# Reading an antibody interface on the ThaH carrier domain

A phenylalanine, with an arginine on one side and a glycine on the other, stands at the end of a helix in the carrier domain of polyketide synthase ThaH from Burkholderia thailandensis. That domain is the target, and the binder is an antibody Fv.

Target sequence: GLVGGLEGEVLALWRETLKVGDIGPTDGFFDAGGDSILAVALAARIEQRFGVTFSATTLFKYACVRDIAGYIASAE

Starting heavy and light chains: VH: QVQLQQPGAELVKPGASVRLSCKASGYTFTSKNIYWVRQRPGQGLQSIGGINPKFGATNFNERFKTKATLTVDKSSSIAYLQLNSLTSEDSAVYYCTRGRYIYYGLLYTYWGQGTLVTVSA VL: DIQMTQTTSSLSASLGDRVTISCRASQDIDGYLNWYQQKPDGTVKLLIYYASRLHSGVSSRFSGSGSGTDYSLTIKNLEQEDIATYFCQQNFPYLGTFGGGTKLEIK

Here is the predicted structure of the unmutated complex.
């Protein structure tokens, strides 16, 4: 179904970064083919789009779209 | 208290450019994106684009990619919208607004009072 | 792009009335819809987010409802300060799009 709101925006950035379309909001970044280089790229995109502090190491704690969305929403 | 201060009006000539200011106060300027919204006389609201003040990264409504430029001055907490190659179609009120992302998406939670731009010979 | 249609461009009502303003999306937007109020002096504020959630500090006389493509804003016990233009906005995925607005007047 439609994944909207903040999860939807984060999911779009993930798909752009990993170049894959078959990712759900609970799939782990590293399990879905992410690596440390892609983690840096994704983290930069998240910071720039949403105006929050987010690093590649933050991705260890918040390793899926749903967790990232929760982090972004709670950051303000 | 969060405030976004905009000048009330700008009178400009066709073909010129204008740079509109939005002075933010009452919060950490680099912590939230600033967005710009246009309203032509008697018309609805139209999003122009937004800027991340920390990195200067911008995102535009496609219709405004060549018309508008967004910048910030971090030391003064001012966001700027520059409008290029003005025509009478650009006469409008221009709002700045502070966006906030919640789980349900982007909200425009604080608004400036708007700057009326009049383009006339 | 998703188009947002507010078919009624203006409404007249009496003080104390209940009014409903409609908004239709060109496709299912799953409740990702906000309502904004623009006063005659030009000041704008957020009223409702996610179709039905009341923004902090907004009177409980305002309520929102709807799903899929059809949404509405209801104002009960209409007061003089409710004279304004009301805009719906879908807010997914990027900047979003506004409806054309519905101007509310008191007769």
């Amino acid at each position: 179904g439609l994944v909207g709101g903040l999860e939807g925006e984060v999911l779009a950035l993930w798909r752009e970064t990993l170049k894959v379309g078959d990712i759900g909001p609970t799939d782990g970044f590293f399990d879905a083919g992410g690596d440390s280089i892609l983690a840096v790229a994704l983290a930069a995109r998240i910071e720039q789009r949403f105006g929050v502090t987010f690093s590649a190491t933050t991705l260890f704690k918040y390793a899926c779209v749903r967790d990232i969305a929760g982090y972004i929403a709670s950051a303000e | 208290q969060v405030q976004l201060q905009q000048p009330g009006a700008e009178l400009v000539k066709p073909g010129a450019s204008v740079r509109l200011s939005c002075k933010a106060s009452g919060y950490t300027f680099t912590s939230k994106n600033i967005y710009w919204v246009r309203q032509r006389p008697g018309q609805g609201l139209q999003s122009i684009g937004g800027i991340n003040p920390k990195f200067g990264a911008t995102n535009f409504n496609e219709r405004f990619k060549t018309k508008a430029t967004l910048t910030v001055d971090k030391s003064s907490s001012i966001a700027y919208l520059q409008l290029n190659s003005l025509t009478s179609e650009d006469s409008a009120v221009y709002y700045c607004t502070r966006g906030r992302y919640i789980y349900y998406g982007l909200l425009y939670t604080y608004w400036g009072q708007g700057t009326l731009v009049t383009v006339s010979a | 792009d998703i188009q947002m249609t507010q078919t009624t461009s203006s409404l007249s009502a009496s003080l104390g009335d209940r009014v409903t303003i409609s908004c239709r999306a060109s496709q299912d937007i799953d409740g990702y819809l906000n309502w904004y109020q623009q006063k005659p002096d030009g000041t704008v504020k957020l009223l409702i987010y996610y179709a039905s959630r009341l923004h902090s500090g907004v009177s409980s006389r305002f309520s929102g409802s709807g799903s899929g493509t059809d949404y509405s804003l209801t104002i009960k016990n209409l007061e003089q300060e409710d004279i304004a233009t009301y805009f719906c906005q879908q807010n997914f995925p990027y900047l979003g799009t506004f409806g054309g607005g519905t101007k509310l007047e008191i007769k």

All structures and outcomes here are computed, and none has been checked by experiment. Numbering runs sequentially along each chain, not by an antibody scheme. Each round mutates the running best, and only improvements are carried forward.

## Light CDR1 and heavy CDR3

Q: Round 1 makes light Y32K in CDR1. The starting design has no reliable pose, so the tyrosine's contacts are unknown. Would this hurt binding?

A: Yes, it's predicted to hurt. The variant cannot be placed reliably either, so no contact explains the loss.

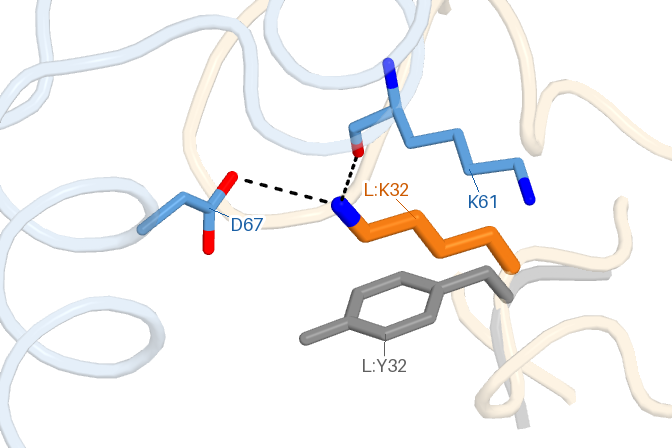
Light Y32K is shown near target Lys61 and Asp67, with the old binder laid onto the new pose, the old side chain gray, the new one orange and target residues blue. Dashes in these pictures mark polar contacts in a single prediction; the description keeps to bonds found in a majority of the models.

Q: Round 2 pairs heavy Y101I in CDR3 with light D28W in CDR1, again with no known contacts. True or false: binding weakens.

A: True, it is predicted to weaken. The pose stays uncertain, and neither mutation can be singled out.

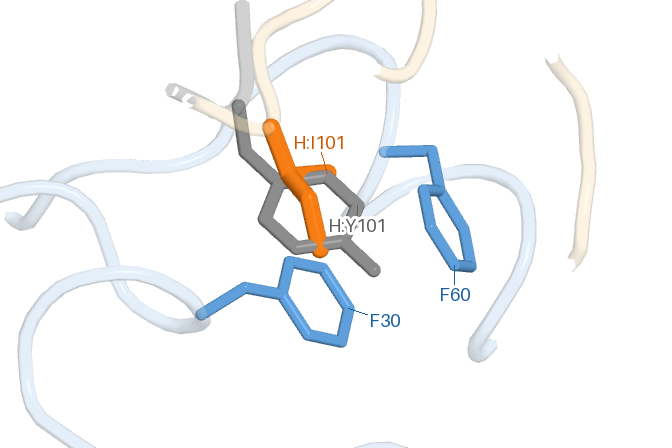
Heavy Y101I is overlaid near target Phe30 and Phe60.

## Around heavy CDR1

Q: Round 3 makes heavy N33L, replacing a CDR1 asparagine whose partners are unknown. Keep, cut, or indifferent?

A: Keep; predicted binding improves greatly, and this becomes the running best. A defined pose emerges, with heavy Leu33 against target Phe50. A nonpolar side chain probably suits that aromatic ring better than a polar amide does.

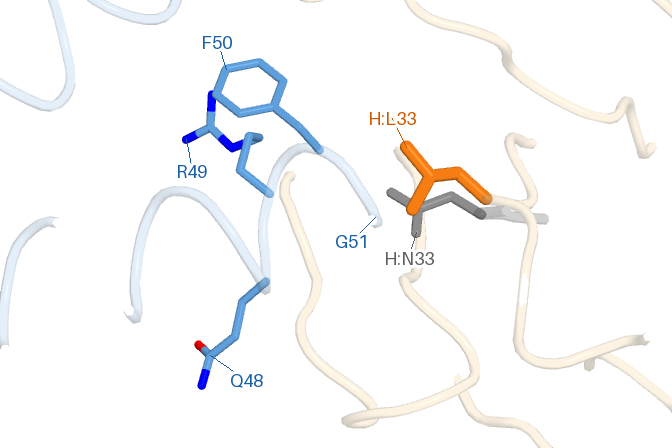
Heavy N33L is shown with target Gln48, Arg49, Phe50 and Gly51.

Q: Round 4 combines heavy Y35A and Y101F. Heavy Tyr35 grazes target Arg49, while heavy Tyr101 lies against target Leu6, Glu9 and Phe50 and hydrogen-bonds to the glutamate. Would the pair hurt?

A: Yes, it's predicted to hurt badly, and the pose becomes unreliable. Phenylalanine lacks tyrosine's hydroxyl and alanine may leave a cavity, so either could contribute.

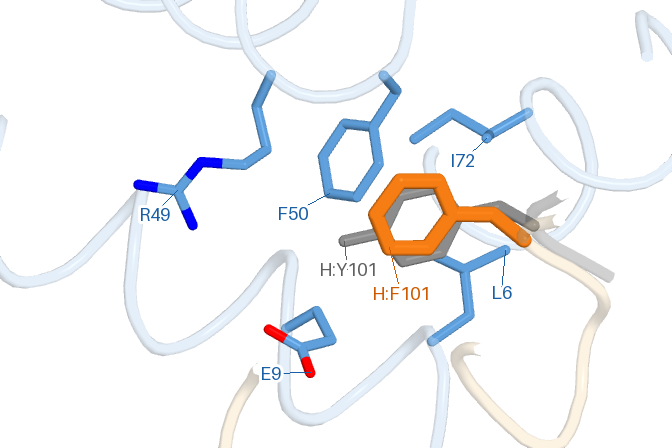
Heavy Y101F appears with target Leu6, Glu9 and Phe50.

Q: Round 5 makes heavy S31F, where the CDR1 serine just brushes target Gly51. True or false: binding weakens.

A: True, it becomes much weaker in the model. No dependable pose remains, perhaps because the ring needs more room than this spot offers.

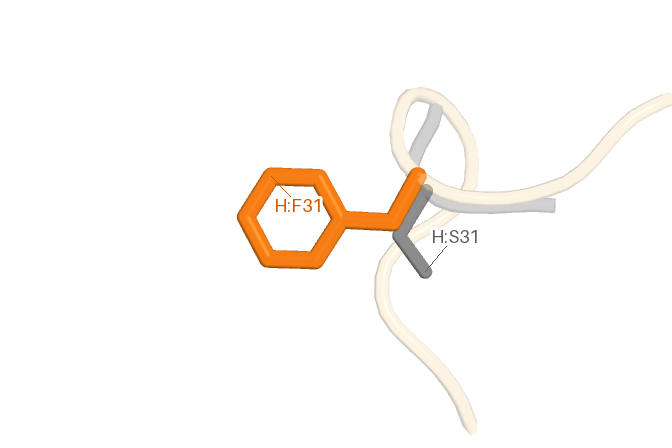
Heavy S31F has no target residue near enough to draw.

## Both CDR3 loops and their neighbours

Q: Round 6 combines light D30N and N91T. Light Asp30 in CDR1 has no lasting contact, and light Asn91 in CDR3 grazes target Gly5. Keep, cut, or indifferent?

A: Keep; predicted binding improves, and both join the running best. Light Thr91 forms a backbone-to-backbone hydrogen bond with target Gly5, while light Asn30 stays unengaged. Threonine may settle the loop, though removing the aspartate's charge could also matter.

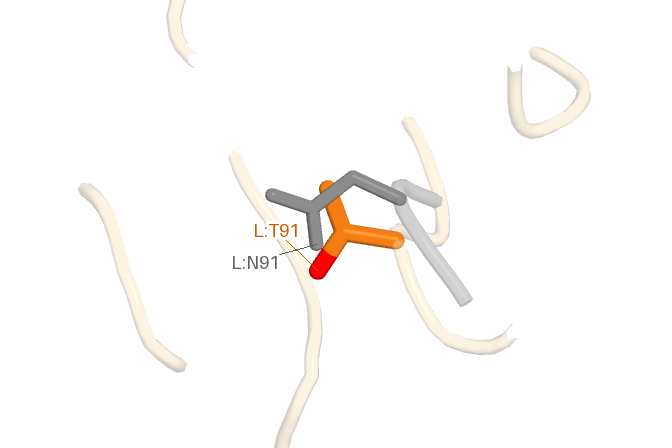
Light N91T has no target residue within drawing range.

Q: Round 7 pairs heavy F55D in CDR2 with light G31K in CDR1. Heavy Phe55 rests on target Glu47 and Gln48, and light Gly31 has no regular partner. Would this hurt?

A: Yes, a large loss is predicted. Neither new residue holds a contact, and heavy Leu33 leaves target Phe50, although heavy Lys32 gains a salt bridge to target Glu76 and light Asp28 meets target Leu2. Repulsion between the new aspartate and target Glu47 is plausible, but the lysine may share the blame.

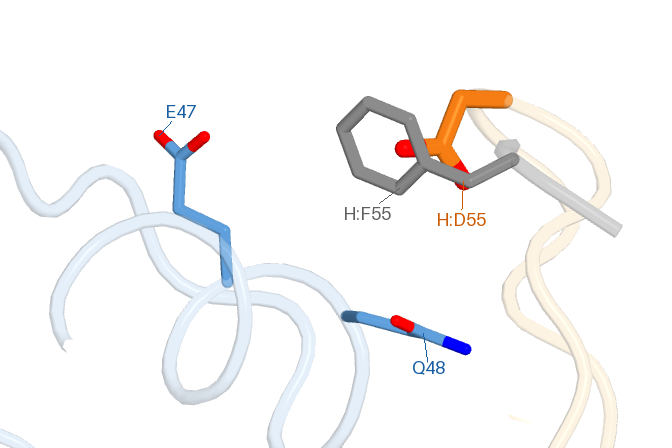
Heavy F55D is shown with target Glu47 and Gln48.

Q: Round 8 makes heavy Y101P and light P93E, one in each CDR3. Heavy Tyr101 contacts target Leu6, Glu9 and Phe50, with a hydrogen bond to Glu9, while light Pro93 has no stable contact. True or false: binding weakens.

A: False, it is predicted to strengthen, and both are carried forward. Heavy Pro101 retains target Phe50, and light Glu93 finds no partner. Light Tyr94 now also meets target Phe50, while light Thr91 loses its backbone bond. Moving the proline from one loop to the other may improve the fit around the ring.

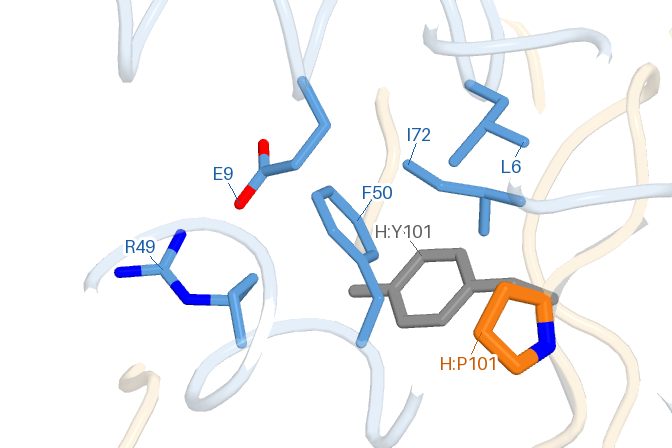
Heavy Y101P appears with target Leu6, Glu9, Phe50 and Ile72.

Q: Round 9 combines heavy G105N in CDR3 and light Q27M in CDR1. Heavy Gly105 skims target Gly5 and Leu6, and light Gln27 makes no lasting contact. Keep, cut, or indifferent?

A: Cut; predicted binding worsens sharply. Heavy Asn105 presses on target Gly5, light Met27 brushes target Leu2, heavy Arg100 forms a salt bridge with target Glu76, and heavy Pro101 reaches target Ile72. However, heavy Leu33 loses target Phe50, and heavy Tyr103 loses its backbone bond to target Leu6. A side chain in place of glycine may push the interface out of register.

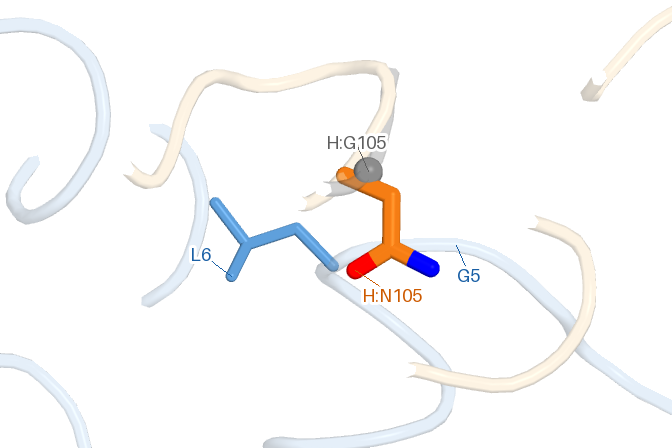
Heavy G105N is shown with target Gly5 and Leu6.

Q: Round 10 makes light F92N in CDR3. The phenylalanine covers target Leu2, Val3 and Gly4, and its backbone hydrogen-bonds to that of target Gly5. Would this hurt?

A: Yes, it's predicted to hurt. The backbone bond survives and light Tyr94 picks up target Leu6, but the ring's packing is gone. The small amide is probably a poor substitute on this nonpolar stretch.

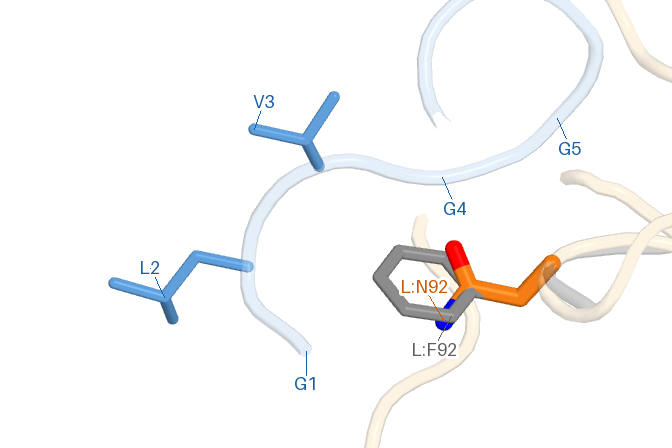
Light F92N appears with target Leu2, Val3, Gly4 and Gly5.

## The heavy loops along the target helix

Q: Round 11 makes heavy L33Y and P101D, replacing residues that both sit against target Phe50. True or false: binding weakens.

A: True, it is expected to be far weaker, with no trustworthy pose. Tyrosine may crowd the ring, or aspartate may bring a charge into nonpolar surroundings.

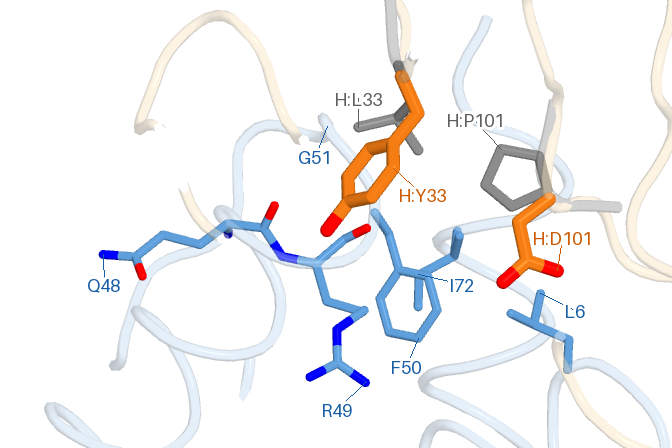
Heavy L33Y and P101D are overlaid on the earlier pose near target Leu6, Phe50 and Ile72.

Q: Round 12 makes heavy F55T, removing the ring that rests on target Glu47 and Gln48. Keep, cut, or indifferent?

A: Indifferent; predicted binding is about flat, so phenylalanine stays. Heavy Thr55 retains target Gln48, and heavy Pro101 shifts from target Phe50 to Ile72. The ring seems dispensable, which suggests that round 7 suffers from something else, possibly its added charges.

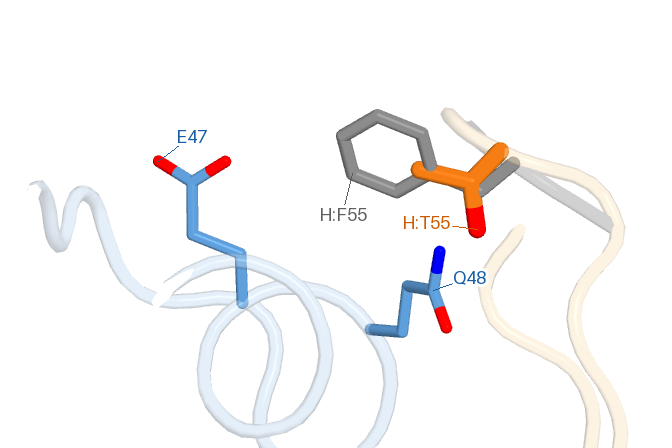
Heavy F55T is shown with target Glu47 and Gln48.

Q: Round 13 makes heavy N52Y in CDR2. The asparagine hydrogen-bonds to the backbone of target Glu47 and Gln48 and nestles against the latter. Would this hurt?

A: Yes, it's predicted to hurt severely, and the binder can no longer be placed with confidence. Tyrosine is probably too long to reproduce the compact amide's bonds.

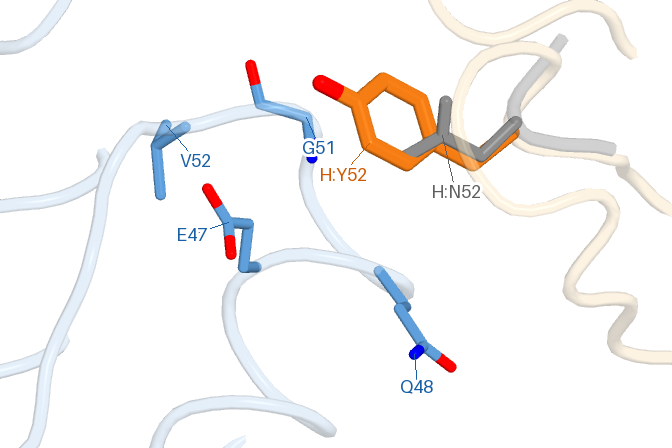
Heavy N52Y is overlaid on the earlier pose near target Glu47, Gln48, Gly51 and Val52.

## The target's N-terminal loop

Q: Round 14 makes light T91S, where the threonine now only grazes target Gly5. True or false: binding weakens.

A: False; modelled binding barely shifts, and threonine stays. Serine grazes the same glycine, so the methyl group appears to add little.

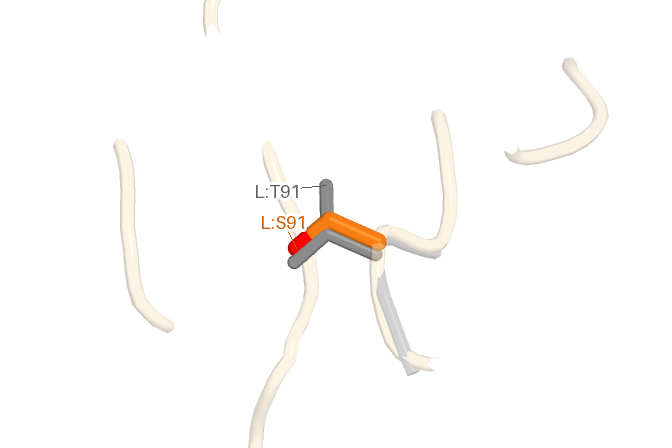
Light T91S has no target residue close enough to show.

Q: Round 15 pairs heavy G105I with light F92T. Heavy Gly105 skims target Gly5 and Leu6, while light Phe92 covers target Leu2 through Gly4 and shares a backbone bond with target Gly5. Keep, cut, or indifferent?

A: Cut; predicted binding falls steeply and the pose becomes uncertain. Added bulk at the glycine, loss of the ring, or both may spoil the fit to this loop.

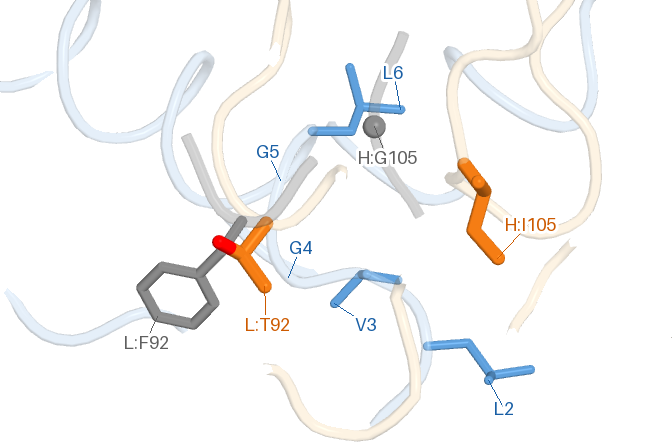
Light F92T and heavy G105I appear with target Leu2 through Leu6.

## Across the heavy-chain surface

Q: Round 16 combines heavy L33M and I102T. Heavy Leu33 contacts target Phe50, and heavy Ile102 in CDR3 lightly touches target Leu6 and Ala73. Would this hurt?

A: Yes, it's predicted to hurt. Heavy Met33 spans target Arg49, Phe50 and Gly51, heavy Thr102 keeps the same faint contacts, and heavy Pro101 gains target Ile72. These contacts do not explain the decline.

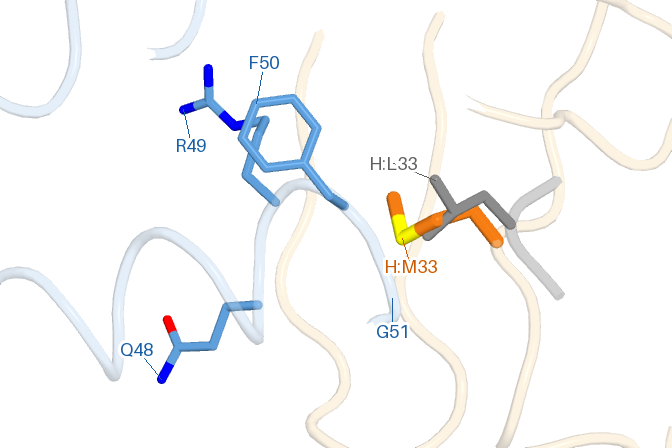
Heavy L33M is shown with target Arg49, Phe50 and Gly51.

Q: Round 17 makes heavy F55M and G105Y. The phenylalanine rests on target Glu47 and Gln48, and the glycine skims target Gly5 and Leu6. True or false: binding weakens.

A: True, it is computed to be far weaker, with no settled pose. Since heavy position 55 tolerates threonine, the bulky tyrosine is the likelier cause, though it is not tested alone.

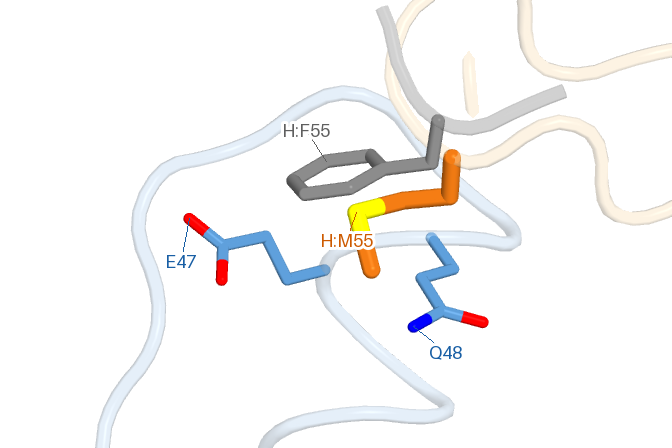
Heavy F55M is overlaid on the earlier pose near target Glu47 and Gln48.

Q: Round 18 makes heavy L33M alone, replacing the leucine against target Phe50. Keep, cut, or indifferent?

A: Indifferent; predicted binding hardly moves, so leucine stays. Methionine again spans target Arg49 through Gly51, and heavy Pro101 adds target Leu6 and Ile72, without evident benefit. This points to heavy I102T as the liability in round 16, perhaps because isoleucine supports the loop.

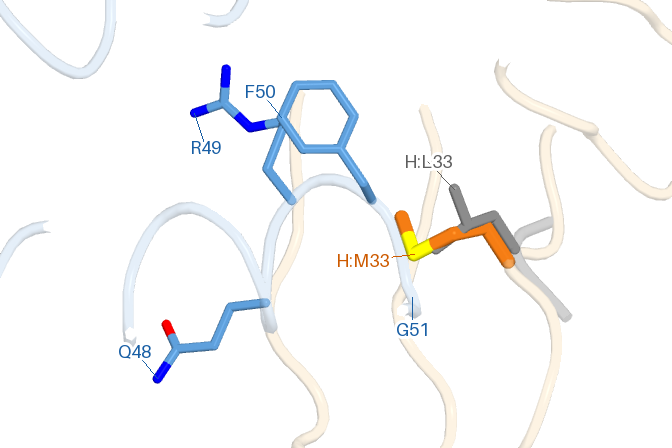
Heavy L33M appears with target Gln48 through Gly51.

## The whole interface

The overall best is the round 8 design, carrying heavy N33L and Y101P with light D30N, N91T and P93E. It has a confidently modelled interface and is predicted to bind far better than the start.

Final heavy and light chains: VH: QVQLQQPGAELVKPGASVRLSCKASGYTFTSKLIYWVRQRPGQGLQSIGGINPKFGATNFNERFKTKATLTVDKSSSIAYLQLNSLTSEDSAVYYCTRGRPIYYGLLYTYWGQGTLVTVSA VL: DIQMTQTTSSLSASLGDRVTISCRASQDINGYLNWYQQKPDGTVKLLIYYASRLHSGVSSRFSGSGSGTDYSLTIKNLEQEDIATYFCQQTFEYLGTFGGGTKLEIK

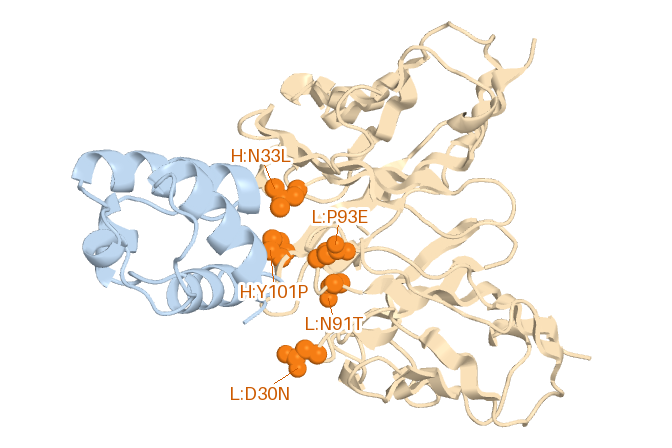
The final complex shows the target in pale blue and the binder in pale orange, with side chains that differ from the start as orange spheres.

The predictions favor nonpolar packing around target Phe50, supplied by heavy Leu33, heavy Pro101 and light Tyr94, which also touches target Glu9. The clearest evidence is at heavy position 33, where leucine alone brings a large gain and methionine does about as well.

Along the same helix, they favor a compact amide at heavy position 52 to bond with the backbone of target Glu47 and Gln48. Heavy position 55 accepts phenylalanine or threonine. Heavy Ala57 meets target Gln48 and heavy Asn59 hydrogen-bonds to target Arg49, though neither is varied.

At the target's N-terminal loop, they favor an aromatic ring at light position 92, with light Tyr32 lying on target Gly4 and Gly5. Heavy Tyr103, also unvaried, bonds to the backbone of target Leu6 and to Glu7, and rests on target Ala69. Light position 91 takes threonine or serine, while isoleucine looks preferable at heavy position 102.

The predictions argue against tyrosine at heavy position 52 and phenylalanine at heavy position 31. On the less certain evidence of paired mutations, they also discourage tyrosine at heavy position 33, aspartate at heavy positions 55 and 101, and replacing heavy Gly105. Extra contacts elsewhere do not rescue the variants in which heavy Leu33 leaves target Phe50.